The target is a bacterial putative toxin-antitoxin system toxin component of the PIN family.

Target sequence: MKLILDSNIIIAAFATHGICHSIFEYCISNHEIYISEEILGEIEHNLASKIKLPDRIIKEIRTYLLGHCKISIPTEIESSKCRDESDLHILGLARNVMANIIISGDRDLLVLKEFEVTKIVSSREFWEMVKK

Starting nanobody (VHH), numbered sequentially rather than by an antibody scheme: EVQLLESGGGLVQPGGSLRLSCAASGFSLDLYIMSWVRQAPGKGPEWVSGIFFSGLSTYYADSVKGRFTISRDNSKNTLYLQMNSLRAEDTAVYYCAKLSLESWLSRSFGYRGQGTLVTVSS

Predicted starting complex, target first:
């Protein structure tokens, strides 16, 4: 499947060995993860400002993600499609690559439940699907 | 099944060298921050060294800096610790561990193997 993980899911996957880490490890081995410069930028900003990682480590994580994920460019999305305009790039990426699933913890994305051909699920919902 | 198997321990004189190995199975080593931790008899665990995904970013406890070198060979799914200029206070059971970012920042234990004993004595 073609999957998109939002930046917070990926950050959580690196931060702890919880459900997001299990999802990330599973997805790398079994599916195609798509990312964008917008997602990478969000990850890098949060790693620097909230976790306070040194720049050298953040660049290693970027290099790692580029080695294991497919980079693509989001298409433009009408601002009316999502309450939070900062999330439109996730929908634009999903449209461009025809993603099957977006995995997100973002309420503004989750409330949509789906966008065009793409289902929007939480980390828990995704993991329940995999466990079955 | 996920496993970490440490080896290469033994008895060595002060000033000597040892090379520890950690063979990983059931998971890909390149997905993890890896570390060495040690536990001396009757003491709590001590973080020794850490290495990030590519092997370019390495970190050491002050007590071992300049004497120990951590490395990884992701193609062999193996982690290494080269220990030079060994001292009596380096005597411990050495464990390899896989870490999350939070565990690494707190210098705590992650999942670890059974360990390999290093004894530095005359």
């Amino acid at each position: 499947m073609k999957l998109i993980l939002d930046s917070n899911i990926i950050i959580a996957a690196f931060a702890t060995h919880g459900i997001c880490h299990s999802i990330f490890e599973y997805c790398i081995s079994n599916h195609e993860i798509y990312i964008s410069e917008e997602i990478l930028g969000e990850i890098e900003h949060n790693l620097a400002s909230k976790i306070k990682l040194p720049d050298r480590i953040i660049k290693e994580i970027r290099t790692y993600l580029l080695g294991h994920c497919k980079i693509s460019i989001p298409t433009e999305i009408e601002s009316s499609k999502c309450r939070d305009e900062s999330d439109l790039h996730i929908l634009g990426l999903a449209r461009n690559v025809m993603a099957n699933i977006i995995i997100s913890g973002d309420r503004d994305l989750l409330v949509l439940k789906e966008f065009e051909v793409t289902k929007i699920v939480s980390s828990r919902e995704f993991w329940e699907m995999v466990k079955k | 099944e996920v496993q970490l198997l440490e080896s290469g321990g033994g008895l060595v004189q002060p000033g000597g060298s040892l090379r520890l190995s950690c063979a990983a199975s059931g998971f890909s080593l390149d997905l993890y921050i890896m570390s060495w931790v040690r536990q001396a008899p009757g003491k709590g665990p001590e973080w020794v060294s850490g290495i990030f995904f590519s092997g370019l970013s390495t970190y050491y406890a002050d007590s071992v800096k300049g004497r120990f070198t951590i490395s990884r060979d992701n193609s062999k799914n193996t982690l290494y610790l080269q220990m030079n200029s060994l001292r009596a206070e380096d005597t411990a059971v050495y464990y390899c561990a896989k870490l999350s970012l939070e565990s690494w920042l707190s210098r705590s234990f992650g999942y670890r193997g059974q360990g390999t004993l290093v004894t530095v004595s005359s």

All structures and binding effects here are computed, and only experiments could confirm them.

## Variant 1: L31→F

The L31→F variant, modelled in complex with the target, is seemingly a stronger binder than the starting design. In CDR1, leucine rests against target E25 and Y64. Phenylalanine keeps both and also reaches target A13, F14, H21 and F24, so its ring probably fills this largely aromatic patch better. This becomes the current lead.

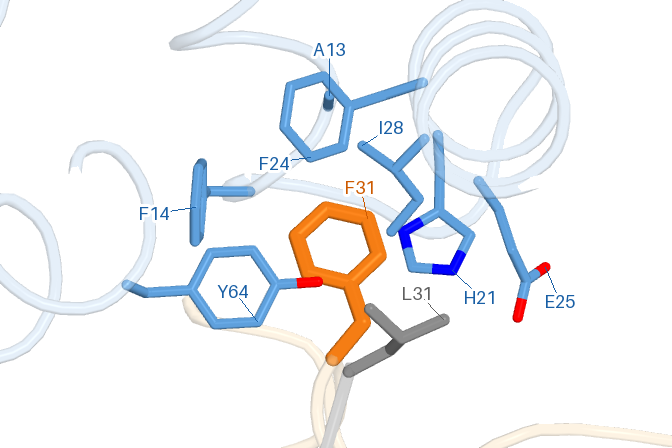
L31→F, with the old side chain gray, the new one orange, and target residues including F14, H21, F24 and Y64 blue. Dashes in these pictures mark polar contacts in a single prediction; a bond that most other predictions lack is treated as absent in the text.

## Variant 2: S103→D

Against the target, S103→D makes for a worse predicted binder. The CDR3 serine has no steady partner, and aspartate only grazes target H17. A poorly paired charge may carry a cost, though the contacts give no clear cause. The current lead keeps S103.

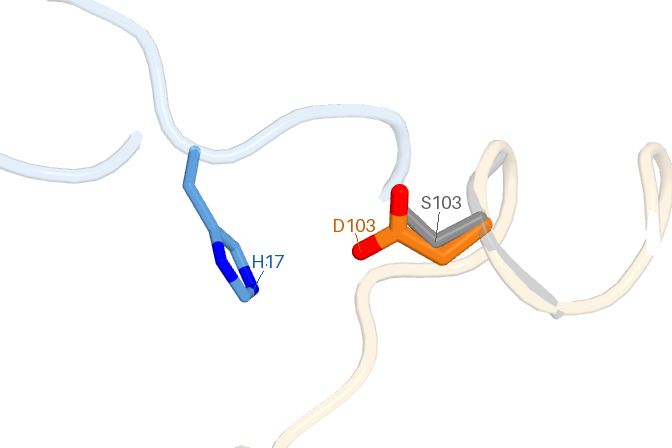
S103→D beside target H17.

## Variant 3: L101→Y

Applied to the current lead, L101→Y is predicted to strongly disfavor binding. This CDR3 leucine nestles against target F14, A15 and L53 and shares a backbone hydrogen bond with F14. The tyrosine variant cannot be placed reliably, perhaps because the longer, polar-tipped ring does not fit this hydrophobic spot. L101 stays.

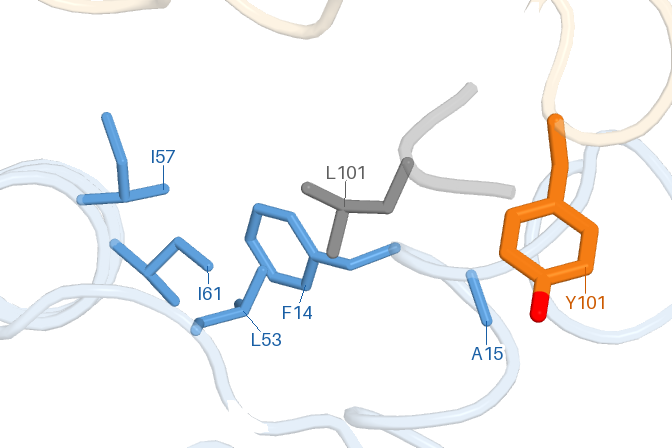
L101→Y laid onto the earlier design's pose, near target F14, A15, L53, I57 and I61.

## Variant 4: S54→L

S54→L is expected to leave the nanobody binding much more tightly. In CDR2, serine hydrogen-bonds to target E60 through both side chain and backbone. Leucine keeps the backbone bond and lies against target E60, T63 and Y64, suggesting that covering this helix is worth more than the hydroxyl's bond.

Binder D30 and G55 gain backbone bonds to target Y64 and E60, respectively, while binder F31 trades target A13, F14 and H21 for I28. The substitution is carried forward.

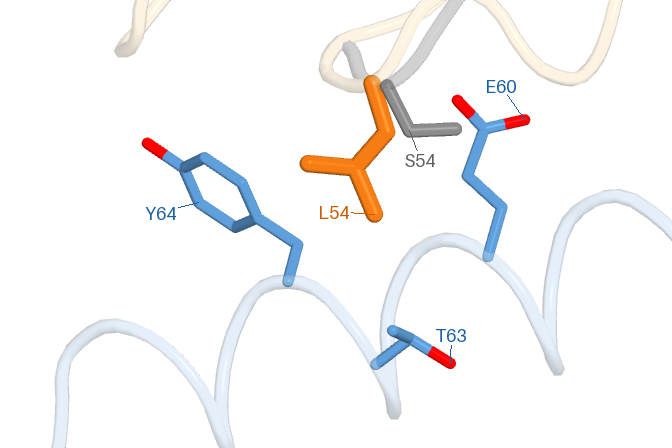
S54→L with target E60, T63 and Y64.

## Variant 5: F53→Y, S100→H

Following F53→Y and S100→H, the nanobody is predicted to bind more strongly. In CDR2, Y53 touches target F14, I61 and Y64, just as phenylalanine does. In CDR3, H100 keeps serine's hydrogen bond to the target A15 backbone and adds packing there, but loses a backbone bond to target H17. This comparison cannot separate the substitutions, and both enter the current lead.

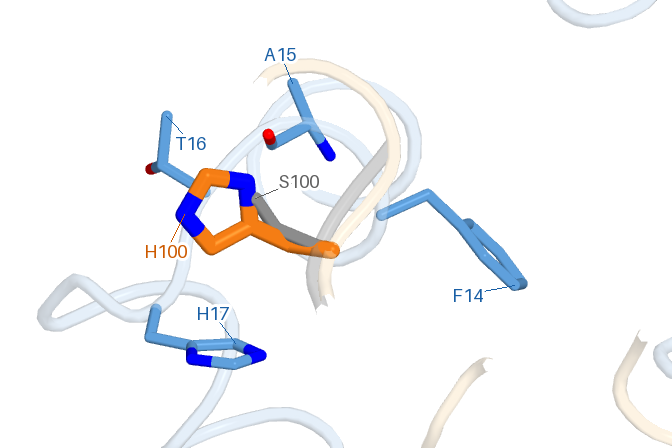
S100→H with target F14, A15, T16 and H17.

## Variant 6: F27→L, L54→P

With F27→L and L54→P, the binder falls far below the current lead in predicted binding. F27 in CDR1 has no lasting target contact, whereas L54 bonds to target E60 through its backbone. No dependable pose emerges. Proline lacks the amide hydrogen for that bond, but changing F27 might also unsettle CDR1. Neither is kept.

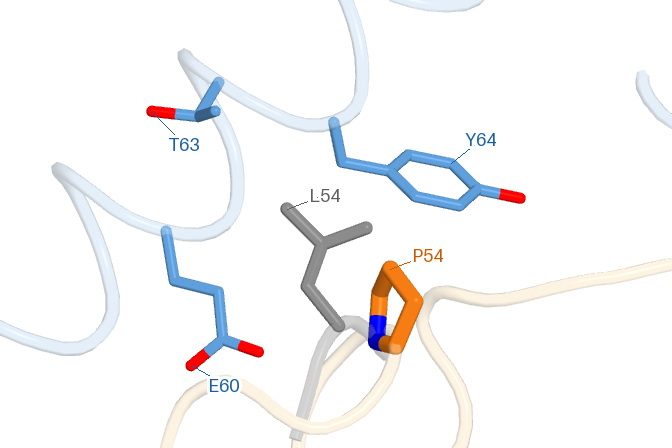
L54→P laid onto the earlier design's pose, with target E60, T63 and Y64.

## Variant 7: Y32→N, G55→K

Modelled with the target, the variant carrying Y32→N and G55→K appears a much weaker binder. Y32 in CDR1 leans on target H17 and H21, and the G55 backbone in CDR2 bonds to target E60. The new arrangement is uncertain. Losing the ring or glycine's backbone freedom could be responsible, and both substitutions are dropped.

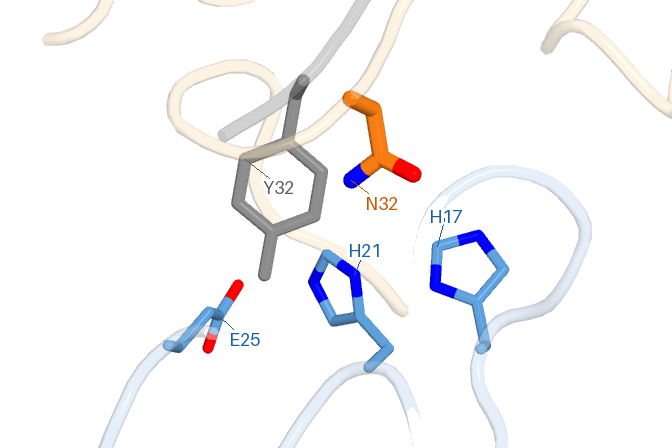
Y32→N with target H17, H21 and E25.

## Variant 8: Y53→F

Y53→F makes for a far worse binder by prediction. Phenylalanine still meets target F14, I61 and Y64, and even adds a backbone bond to target E60, so the contacts do not explain the loss. Because only the hydroxyl is removed, the result points to Y53 as the likely source of the gain in variant 5. Tyrosine stays.

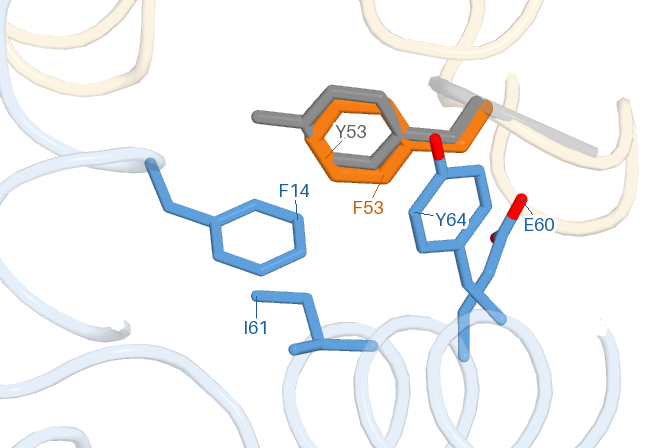
Y53→F among target F14, E60, I61 and Y64.

## Variant 9: F31→M, H100→T

Applied together, F31→M and H100→T are computed to disfavor binding. Methionine keeps target F24 but exchanges E25 and I28 for target A13, F14, H21 and Y64. Threonine retains the bond to the target A15 backbone but no longer packs against that residue. Either substitution could be at fault, and the current lead stands.

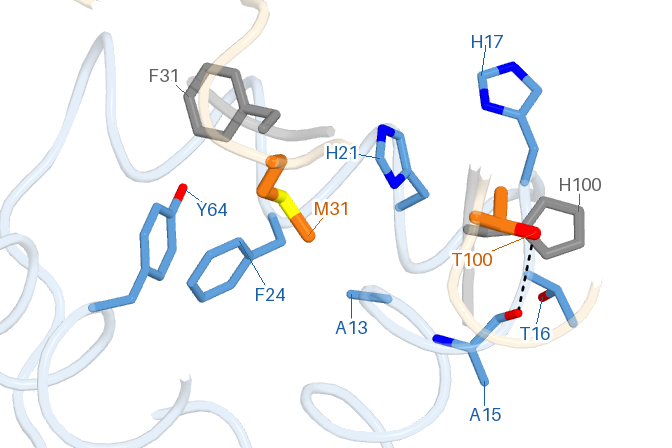
F31→M and H100→T, with target residues including A15, H17, H21, F24 and Y64.

## Variant 10: D30→G, F31→W, Y53→N

D30→G, F31→W and Y53→N are expected to leave the nanobody binding far less tightly. Glycine removes the CDR1 side chain that hydrogen-bonds to target H68, tryptophan adds bulk near target F24, E25 and I28, and asparagine removes the ring lying on target F14, I61 and Y64. Without a trustworthy pose, each remains only a possible cause. None is retained.

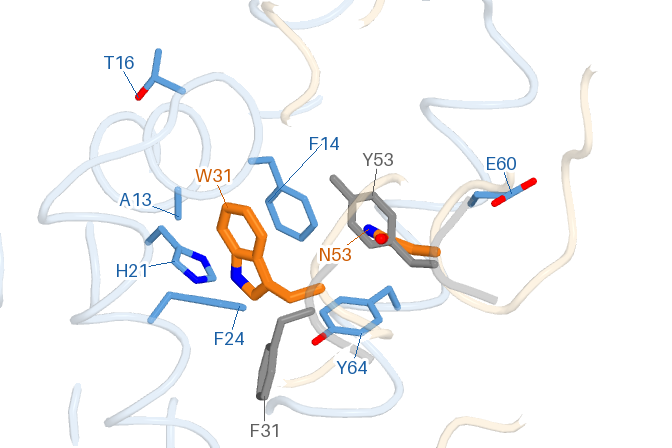
F31→W and Y53→N, with target residues including F14, H21, F24, E60 and Y64.

## Variant 11: F31→R, F52→Y

After F31→R and F52→Y, predicted binding is much weaker. In the current lead, F31 contacts target F24, E25 and I28, and F52 in CDR2 contacts target I57. The variant has no convincing placement. Both substitutions bring polar groups to mostly hydrophobic contacts, which may explain the result. Both phenylalanines remain.

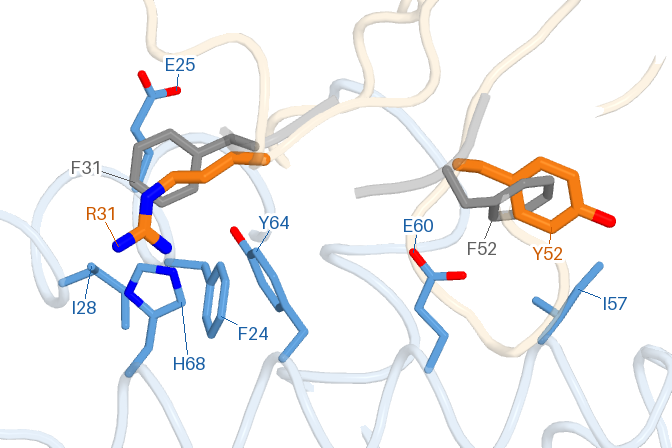
F31→R and F52→Y laid onto the earlier design's pose, with target residues including F24, E25, I28 and I57.

## Variant 12: S28→T, H100→I, S103→D

With S28→T, H100→I and S103→D, the binder is predicted to outperform the current lead. Where S28 in CDR1 only brushes target E25, threonine packs against it and forms a backbone hydrogen bond. I100 gives up target A15, keeps T16 and H17, and reaches H21. D103, unlike serine, rests against target H17 and hydrogen-bonds to it.

S103→D alone is unfavorable in variant 2, so either its new surroundings suit it or the other substitutions outweigh its cost. All three are carried forward.

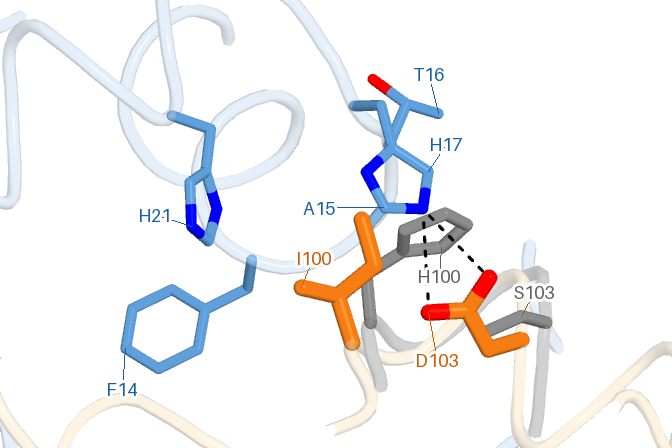
H100→I and S103→D with target F14, A15, T16, H17 and H21.

## Variant 13: F31→M

The modelled F31→M variant seems a weaker binder. In the current lead, F31 spans target A13, F14, H21, F24, E25 and Y64, of which methionine holds only H21, F24 and E25. A flexible chain apparently covers this patch less well than a flat ring, consistent with leucine in variant 1. F31 is kept.

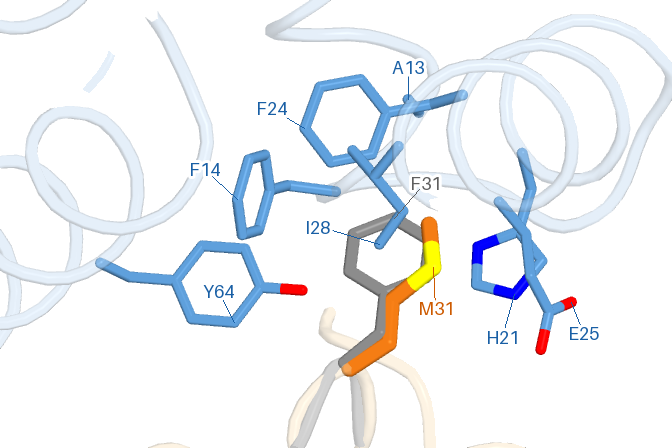
F31→M, with target residues including A13, F14, H21, F24 and Y64.

## Variant 14: F31→Y, G55→R, S57→A

Against the target, F31→Y, G55→R and S57→A make for a much worse predicted binder. Y31 adds hydrogen bonds to target H21 and the A13 backbone. In CDR2, however, R55 loses glycine's backbone bond to target E60, and A57 loses serine's side-chain bond to it. Binder L101 also loses its backbone bond with target F14. These losses plausibly outweigh the gains, though no substitution is isolated. None is adopted.

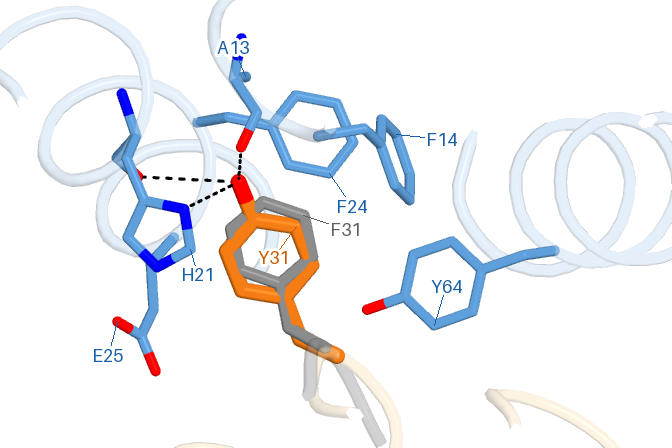
F31→Y with target A13, F14, H21, F24, E25 and Y64.

## Variant 15: Y53→F, I100→T

Applied to the current lead, Y53→F and I100→T sharply disfavor computed binding. F53 keeps tyrosine's partners, while T100 holds target T16 and H17 but loses H21. Variant 8 suggests that Y53→F could account for much of the drop, leaving threonine's share unknown. Both are discarded.

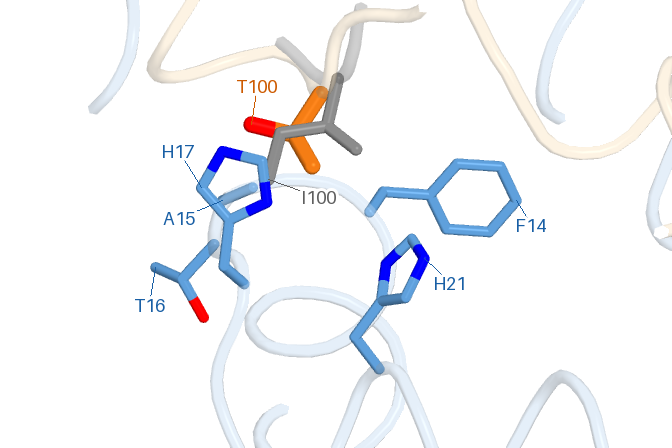
I100→T with target F14, A15, T16, H17 and H21.

## Final design

Variant 12 is the best overall, with a confidently modelled interface and far better predicted binding than the start. It carries S28→T, L31→F, F53→Y, S54→L, S100→I and S103→D.

Final sequence: EVQLLESGGGLVQPGGSLRLSCAASGFTLDFYIMSWVRQAPGKGPEWVSGIFYLGLSTYYADSVKGRFTISRDNSKNTLYLQMNSLRAEDTAVYYCAKLILEDWLSRSFGYRGQGTLVTVSS

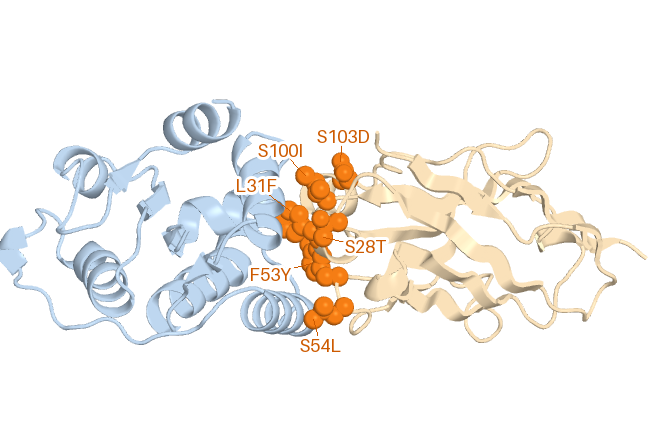
The final complex, with the target pale blue, the binder pale orange, and side chains that differ from the start as orange spheres.

## What the target wants

The predictions favor aromatic and hydrophobic side chains around target F14 and Y64. The best-supported binder choices are phenylalanine at 31, tyrosine at 53, and leucine at 54 and 101.

Hydrogen bonds surround this core. The binder backbone from L54 to S57, together with the S57 hydroxyl, holds target E60. Binder D30 bonds to target Y64 and H68, and binder Y32 to target H21 and E25. The backbones of binder L101 and E102 pair with those of target F14 and A15. Binder T28, I100 and D103 are favored only as a set.

The predictions argue against leucine or methionine at binder position 31, phenylalanine at 53, tyrosine at 101, and S103→D on its own. Less directly, the combined substitutions warn against disturbing the loop around target E60, as with L54→P or G55→R, and against replacing the binder's interface rings with small polar or charged side chains.